# Swapping side chains on a helical minibinder for Rothia TnpV

The target is the TnpV protein from Rothia, possibly a single domain of it: MSNYATIARQNWQTLAPSTYAQMQQEMNLDEHFQQVQEQAELMVQDLMFQYAGQDSPNEGYLQKVGRLEAAKKRAEETVRQELLTPPQELWEQEVPQPMSEWEIQSEMLWNDQYLRDLKTSINSQYLSSEEPQDIEIRSANLAYQEKAAPYLERQQELQQMLESLKNNQ

The starting binder has 80 residues: SERERRRRELLHALAVLADYIQLLISRLIHLTRRLIRRIFGGSGTPAQIASDRRQIAETRTALRETIRSYRQAAADLRAL

In silico complex, binder last:
């Protein structure tokens, strides 16, 4: 007897560990994988019947045995892929290659330049003269904060990564 | 020996055929329960019901054929 529940649990832990941890908190995993076991048994049953096909004229029982063994192997392979493996959309990606110190510093430099250019561009759009009104200054600041937010967050991220690299030296 | 190799071969064949007989019986039970649910529970379309009836008939045919093969293998084993 193949233990499909054990295989499925191992595949989920290996291929989708974050999703597996969430499942542990939200549901009864023993019940879930018992249902997977029952579904896998039914699917193997149906697929083996389909893959085995009908007897041929003049086929002997040893030839039938060989055909049944091939059908079982094929059915179990299909079930392993379709029921015992997490959907491919949930497979966790390889951890991205860590950035080098040079790459971090280069991106930080480009972000700083971009943020300075952004501020200059927004000020030229929103401030009408050398004596800008309070409402114009407020509008420019809000526009800058909205557009700059993702780059400011990224800059903070890069700074933390750089400090982490220097501490590990 | 050749006789001992033939005996092991026949014992293996009987095991595989017996397993398939069990599978076909389980399939008949499952299909019969599904058909009853679809007819009396109102959940089945006419196409689904017709398909279940066809699959039951096909499974019964395979069961008869596999029992015949099992009986032939058993007879050959006794004749060794």
């Amino acid at each position: 007897m193949s233990n499909y529940a054990t295989i499925a649990r191992q595949n989920w832990q290996t291929l989708a560990p974050s999703t597996y941890a969430q499942m542990q908190q939200e549901m009864n995993l023993d019940e879930h994988f018992q249902q997977v076991q029952e579904q896998a048994e039914l699917m193997v049953q149906d697929l083996m019947f389909q893959y085995a096909g009908q007897d041929s004229p003049n086929e002997g029982y040893l030839q039938k045995v060989g055909r049944l063994e091939a059908a079982k192997k094929r059915a179990e392979e299909t079930v392993r892929q379709e029921l015992l493996t997490p959907p491919q959309e949930l497979w966790e990606q390889e951890v991205p290659q860590p950035m080098s110190e040079w790459e971090i510093q280069s991106e930080m430099l480009w972000n700083d330049q971009y943020l300075r250019d952004l501020k200059t561009s927004i000020n030229s759009q929103y401030l009408s003269s050398e004596e800008p009104q309070d409402i114009e200054i407020r509008s420019a600041n809000l526009a800058y904060q909205e557009k700059a937010a993702p780059y400011l967050e990224r800059q903070q991220e890069l700074q933390q990564m750089l400090e982490s690299l220097k501490n590990n030296q | 020996s050749e006789r001992e190799r033939r005996r092991r071969e026949l014992l293996h064949a009987l095991a595989v055929l017996a397993d398939y007989i069990q599978l076909l019986i389980s399939r008949l039970i499952h299909l019969t329960r599904r058909l009853i649910r679809r007819i009396f529970g109102g959940s089945g379309t006419p196409a689904q019901i017709a398909s279940d009836r066809r699959q039951i008939a096909e499974t019964r045919t395979a069961l008869r054929e596999t029992i015949r093969s099992y009986r032939q293998a058993a007879a050959d084993l006794r004749a060794l």

The site is mostly helical. Target L42, M48, F49, Y61, L62, V65 and L68 offer nonpolar surface, with the charges of D46, D55, K64, E69 and K72 scattered among them. The binder lays helix 1 along this surface, while helix 2 meets target D55, Y61 and K64. Every structure and binding outcome here is computed, not measured.

Each mutant is built on the template, the best design so far, and swaps always refer to binder residues.

## The nonpolar surface from target M48 to Y61

The first mutant is L23I/A73L. Binder L23 rests against target Q45 and M48, and binder A73 against target Y61. The predicted effect is strongly negative, with no reliable placement of the binder. Leucine may be too large for the alanine's space, though this pair alone cannot separate the swaps.

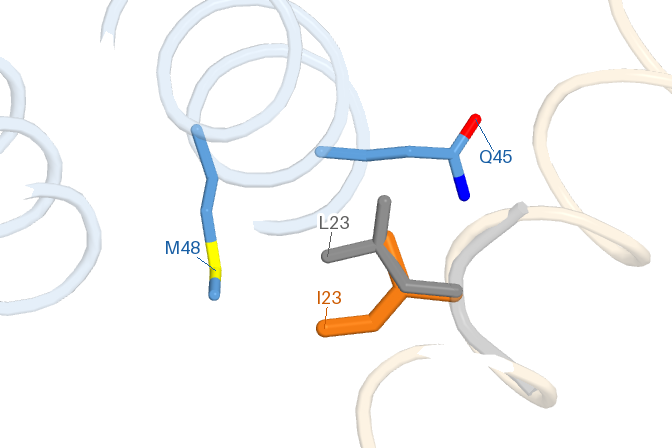
L23I overlaid on the template pose near target Q45 and M48, with the old side chain gray, the new one orange and target residues blue. Only one of the repeated predictions is pictured each time, with dashes for its possible hydrogen bonds; some don't hold up in repeat predictions, and the text doesn't count them.

Y20S/E58M changes a tyrosine lying across target M48 and L68 and a glutamate that grazes target F49. The effect is predicted to be strongly negative, and no convincing complex forms. Serine probably leaves bare the nonpolar patch that the ring covers.

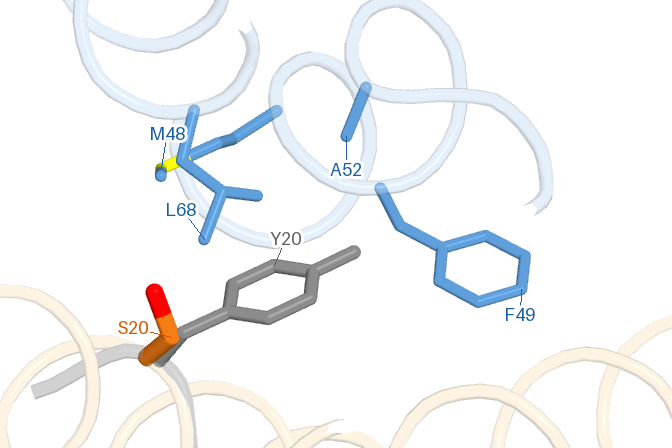
Y20S overlaid on the template pose, with target M48, F49, A52 and L68.

In L23I/Q72L, the swap beside target Q45 and M48 is paired with one at a glutamine leaning on target Y61. The predicted effect is positive, and this becomes the template. Both new side chains keep those partners. Binder D19 gains a salt bridge to target K72, while binder R27 stops packing against target Q45. Leucine may suit the aromatic ring better than glutamine, but either swap could be responsible. Since L23I is tolerated here, A73L is the likelier problem in the first mutant.

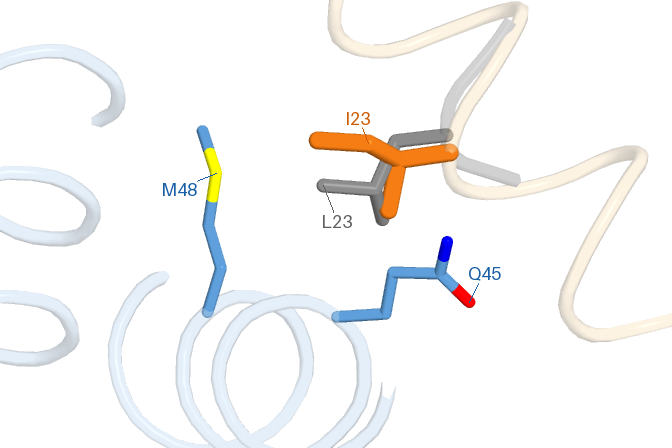
L23I beside target Q45 and M48.

Next comes L17F/Q22E. Binder L17 now touches only target V65, and binder Q22 has no lasting partner. The prediction shows a positive effect, so both swaps carry forward. Binder F17 reaches target Y61, K64, V65 and L68, while E22 stays off the interface. The broader ring plausibly fills this hollow better, although it is not tested alone.

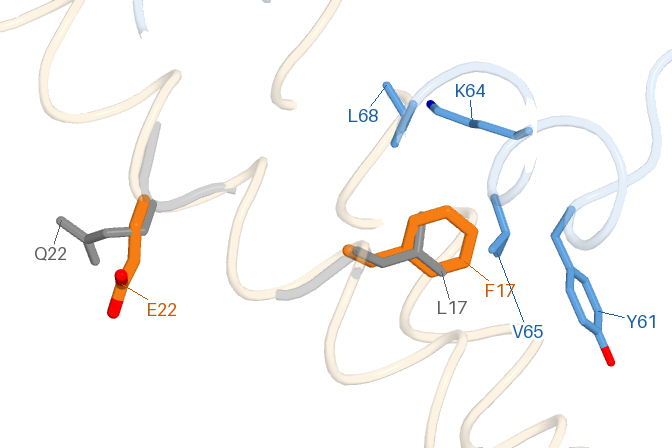
L17F and Q22E, with target Y61, K64, V65 and L68.

## Polar contacts and the rim around target Y61 and L62

E9M/D76M replaces two acids: binder E9 lies against target L62, and binder D76 both touches target Y61 and hydrogen-bonds to it. This has a strongly negative predicted effect and leaves the docking uncertain. Methionine cannot reproduce the carboxylate's hydrogen bond, which may be the main cost.

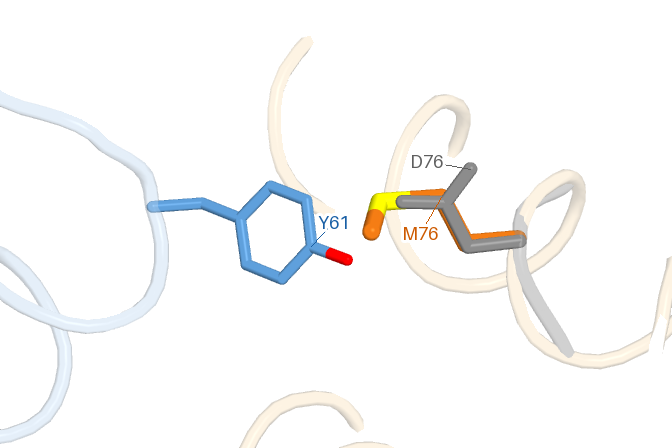
D76M overlaid on the template pose beside target Y61.

D19K/R27E reverses two charges. Binder D19 pairs with target K72, and binder R27 pairs with target D46 while resting on F49. The predicted effect is strongly negative, without a dependable binding mode. Both salt bridges would become like-charge pairs, so repulsion is a reasonable explanation.

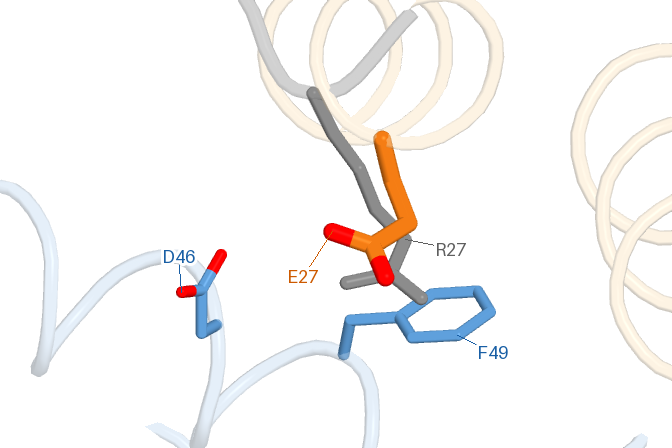
R27E with target D46 and F49.

With E58N/L72A, the old glutamate brushes target F49 and the old leucine sits on target Y61. The predicted effect is neutral, and the template stays. Asparagine still brushes target F49 and alanine still reaches target Y61, suggesting that binder position 72 does not need leucine's bulk.

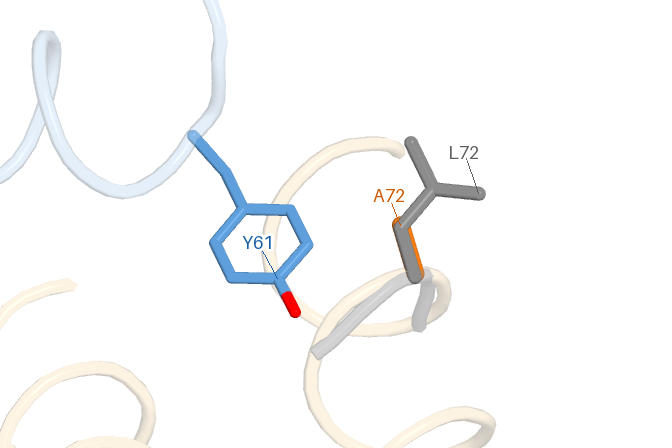
L72A beside target Y61.

E9I/A73R alters the glutamate on target L62 and the alanine on target Y61. Here the computed effect is strongly negative, and the binder finds no clear seat. As with A73L, a larger residue may crowd the target tyrosine.

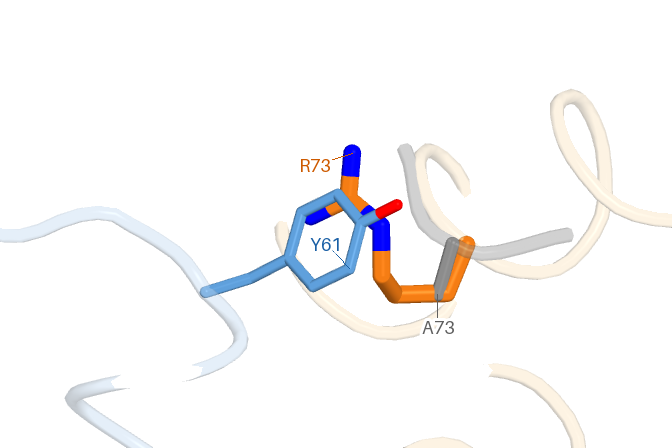
A73R overlaid on the template pose next to target Y61.

E9I/S26G repeats the swap at target L62, now with a change to a serine that skims target Q45. Its predicted effect is positive, making it the new template. Binder I9 keeps the contact with target L62, and binder G26 remains marginal. Isoleucine is a natural partner for leucine, though the glycine may contribute too. The result also points to A73R as the damaging swap in the previous mutant.

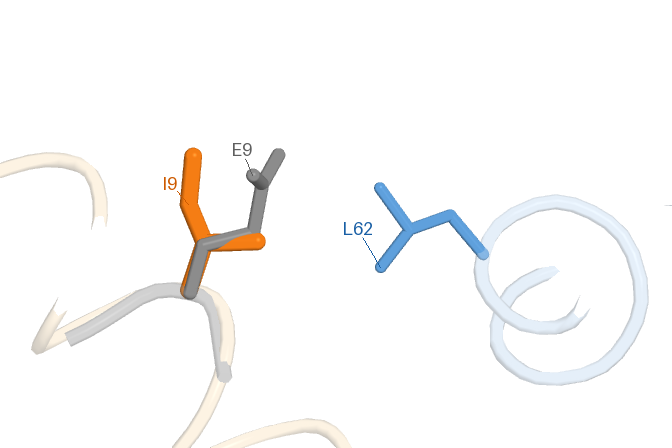
E9I beside target L62.

## The binder's outer surface and the edge near target K64

R37E/S43T changes a helix 1 residue and a loop residue, neither in steady contact with the target. The effect is predicted to be neutral, and neither swap is kept. The replacements also stay clear of the target, which probably explains the indifference.

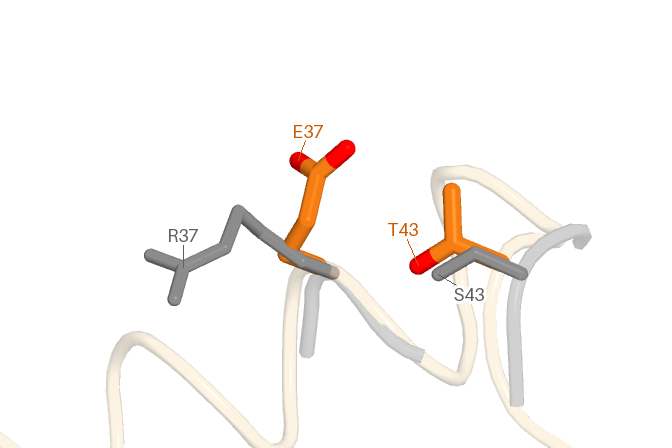
R37E and S43T, with no target residue near enough to draw.

In S69D/R78A, the serine lightly touches target Y61 and K64, and the arginine has no regular partner. The predicted effect is again neutral, leaving the template unchanged. Binder D69 packs against target Y61 and forms a salt bridge with K64, but it also approaches the acidic target D55. Binder D76 meanwhile loses its packing on target Y61. The gains and costs may cancel.

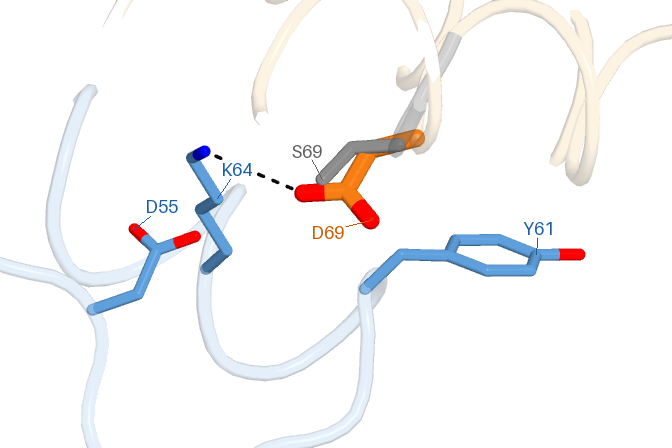
S69D among target D55, Y61 and K64.

## The central face and its flanks

Y20V/R27I replaces the ring now covering target M48, A52 and L68, and the arginine on target D46 and F49. A strongly negative effect is predicted, with no trustworthy pose. These shorter, branched side chains probably lack the reach of the originals, and isoleucine cannot form the salt bridge.

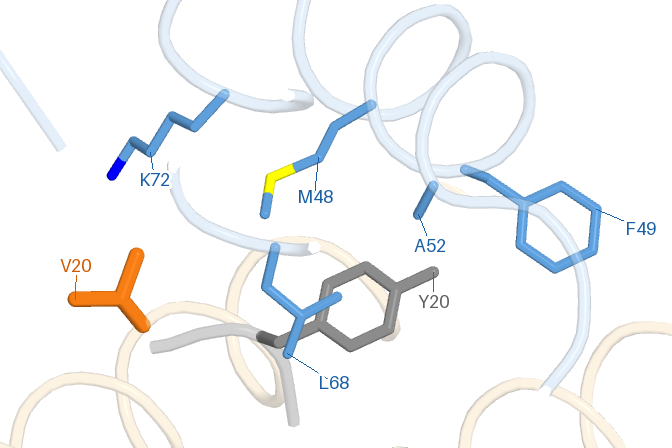
Y20V overlaid on the template pose, with target M48, F49, A52, L68 and K72.

On helix 2, E65I/L72F changes a glutamate pressed against the like-charged target D55 and the leucine on target Y61. The predicted effect is strongly negative, and the complex is poorly defined. Removing a repulsion would be expected to help, so the contacts offer no clear explanation. Phenylalanine might be too bulky, or the glutamate more useful than it looks.

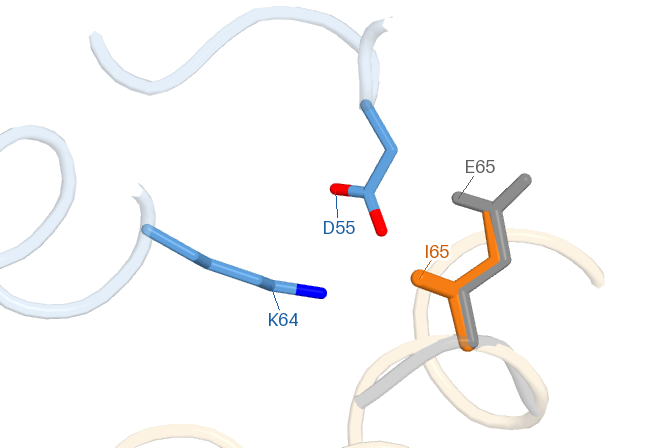
E65I overlaid on the template pose near target D55 and K64.

V16Y/H30W enlarges a valine on target V65 and L68 and a histidine on target L42. The effect comes out negative in the prediction. Binder Y16 adds contact with target E69, but binder W30 loses hold of the target. The salt bridge from binder D19 to target K72 also goes, as does the packing of binder Y20 and I23 on target A52 and M48, respectively. The added bulk may shift helix 1.

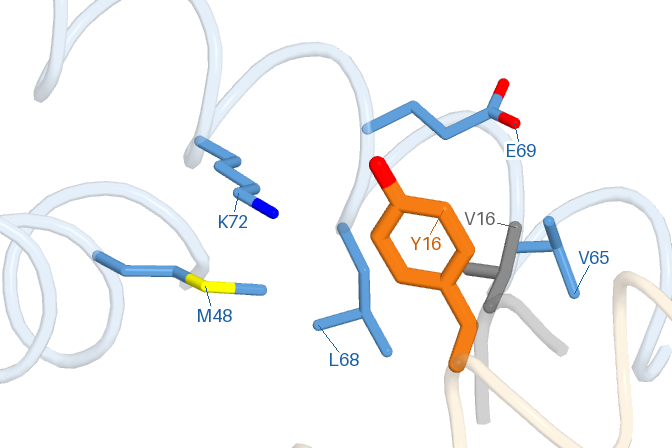
V16Y with target M48, V65, L68, E69 and K72.

R6Q/F17Y changes an arginine with no stable contact and the phenylalanine nestled among target Y61, K64, V65 and L68. The predicted effect is strongly negative, and the binder's position becomes unreliable. I suspect the added hydroxyl, which is costly to bury without a hydrogen-bond partner.

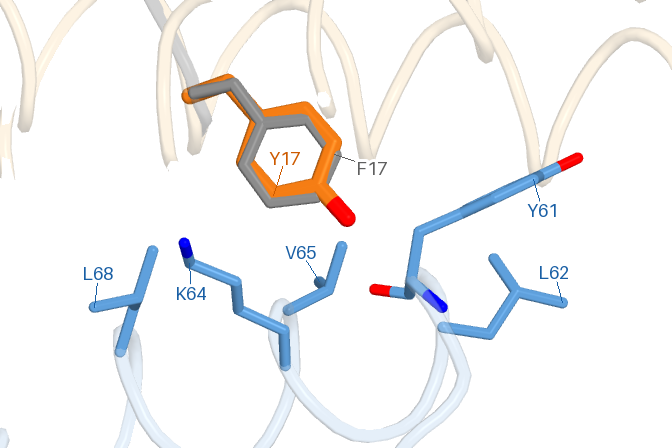
F17Y overlaid on the template pose among target Y61, L62, K64, V65 and L68.

A13S/R27E involves an alanine just touching target L62 and V65, and the arginine on target D46 and F49. The prediction gives a strongly negative effect and no settled complex. Every mutant that removes binder R27 fares badly, consistent with an important salt bridge, although each carries a second swap.

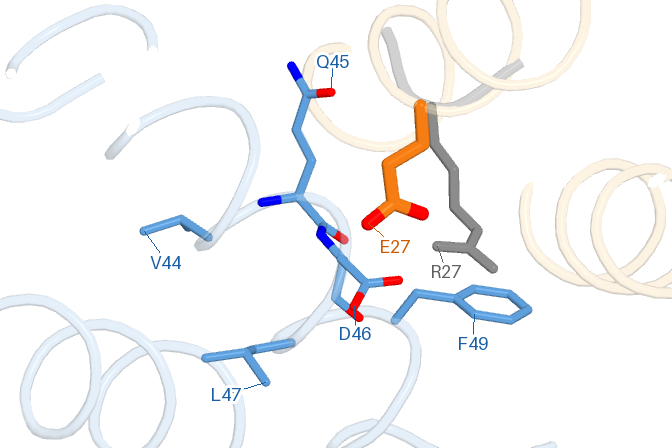
R27E overlaid on the template pose, with target V44, Q45, D46, L47 and F49.

In I9L/T66W, the isoleucine sits on target L62 and the threonine hydrogen-bonds to target K64. The predicted effect is strongly negative. Binder L9 makes no steady contact. Binder W66 spreads over target A52, K64 and L68 without the hydrogen bond, and binder Y20 loses target A52. The tryptophan may compete with that tyrosine for space, and the lost contact at position 9 may add to the cost.

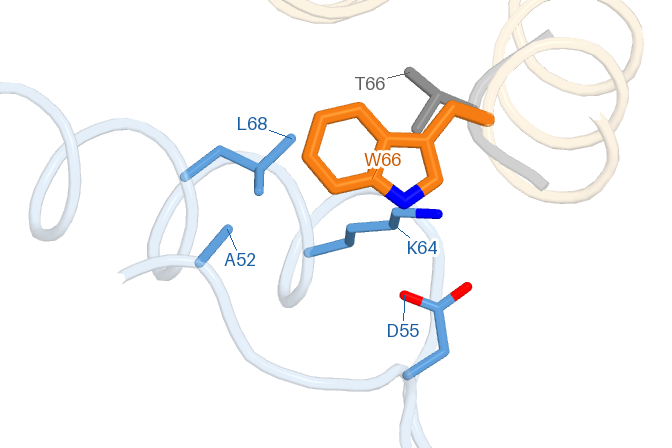
T66W with target A52, D55, K64 and L68.

L10E/H30P replaces a leucine on target Y61 and the histidine on target L42. The computed effect is negative. Binder E10 still packs against target Y61 and adds a hydrogen bond, whereas binder P30 loses contact. That loss, perhaps with proline's distortion of the helix, may outweigh the new bond.

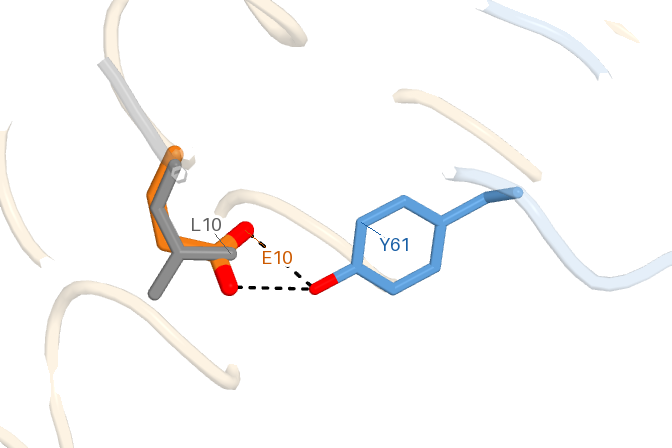
L10E beside target Y61.

## The whole interface

The best design is the template established by E9I/S26G, carrying E9I/L17F/Q22E/L23I/S26G/Q72L. Relative to the start, the predicted effect is strongly positive, and the interface is modelled with confidence.

Its sequence is: SERERRRRILLHALAVFADYIEILIGRLIHLTRRLIRRIFGGSGTPAQIASDRRQIAETRTALRETIRSYRLAAADLRAL

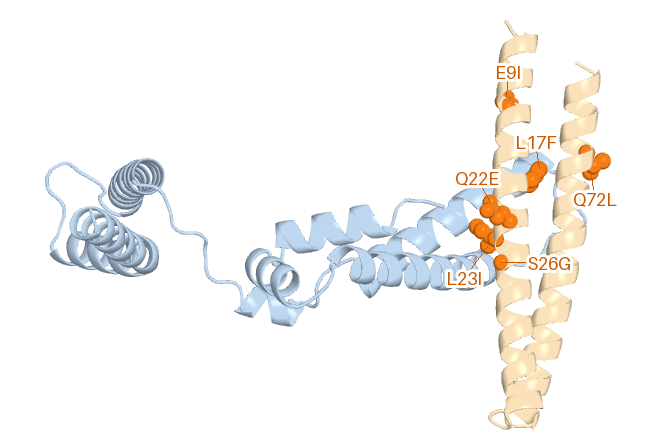
The final complex, with the target pale blue, the binder pale orange and side chains that differ from the start as orange spheres.

The predictions favor a closely fitted nonpolar face on binder helix 1, though paired swaps make each position's role an inference. At its center are phenylalanine at 17, against target Y61, K64, V65 and L68, and tyrosine at 20, over target M48, A52 and L68. Aliphatic side chains at binder 9, 10, 16, 23 and 24 extend the face, and binder H30 reaches target L42.

Around that face, the favored design pairs binder D19 with target K72 and binder R27 with target D46. It keeps hydrogen bonds from binder H12, T66 and D76 to target E69, K64 and Y61, respectively. Beside target Y61, the predictions prefer alanine at binder 73 and accept leucine or alanine at 72.

They disfavor designs that reverse the salt-bridging charges, shrink binder Y20, add a hydroxyl to F17, replace H30, or put large side chains at binder 16, 66 or 73 and perhaps 72. Extra contact appears worthwhile only when the neighboring packing and polar pairs survive it.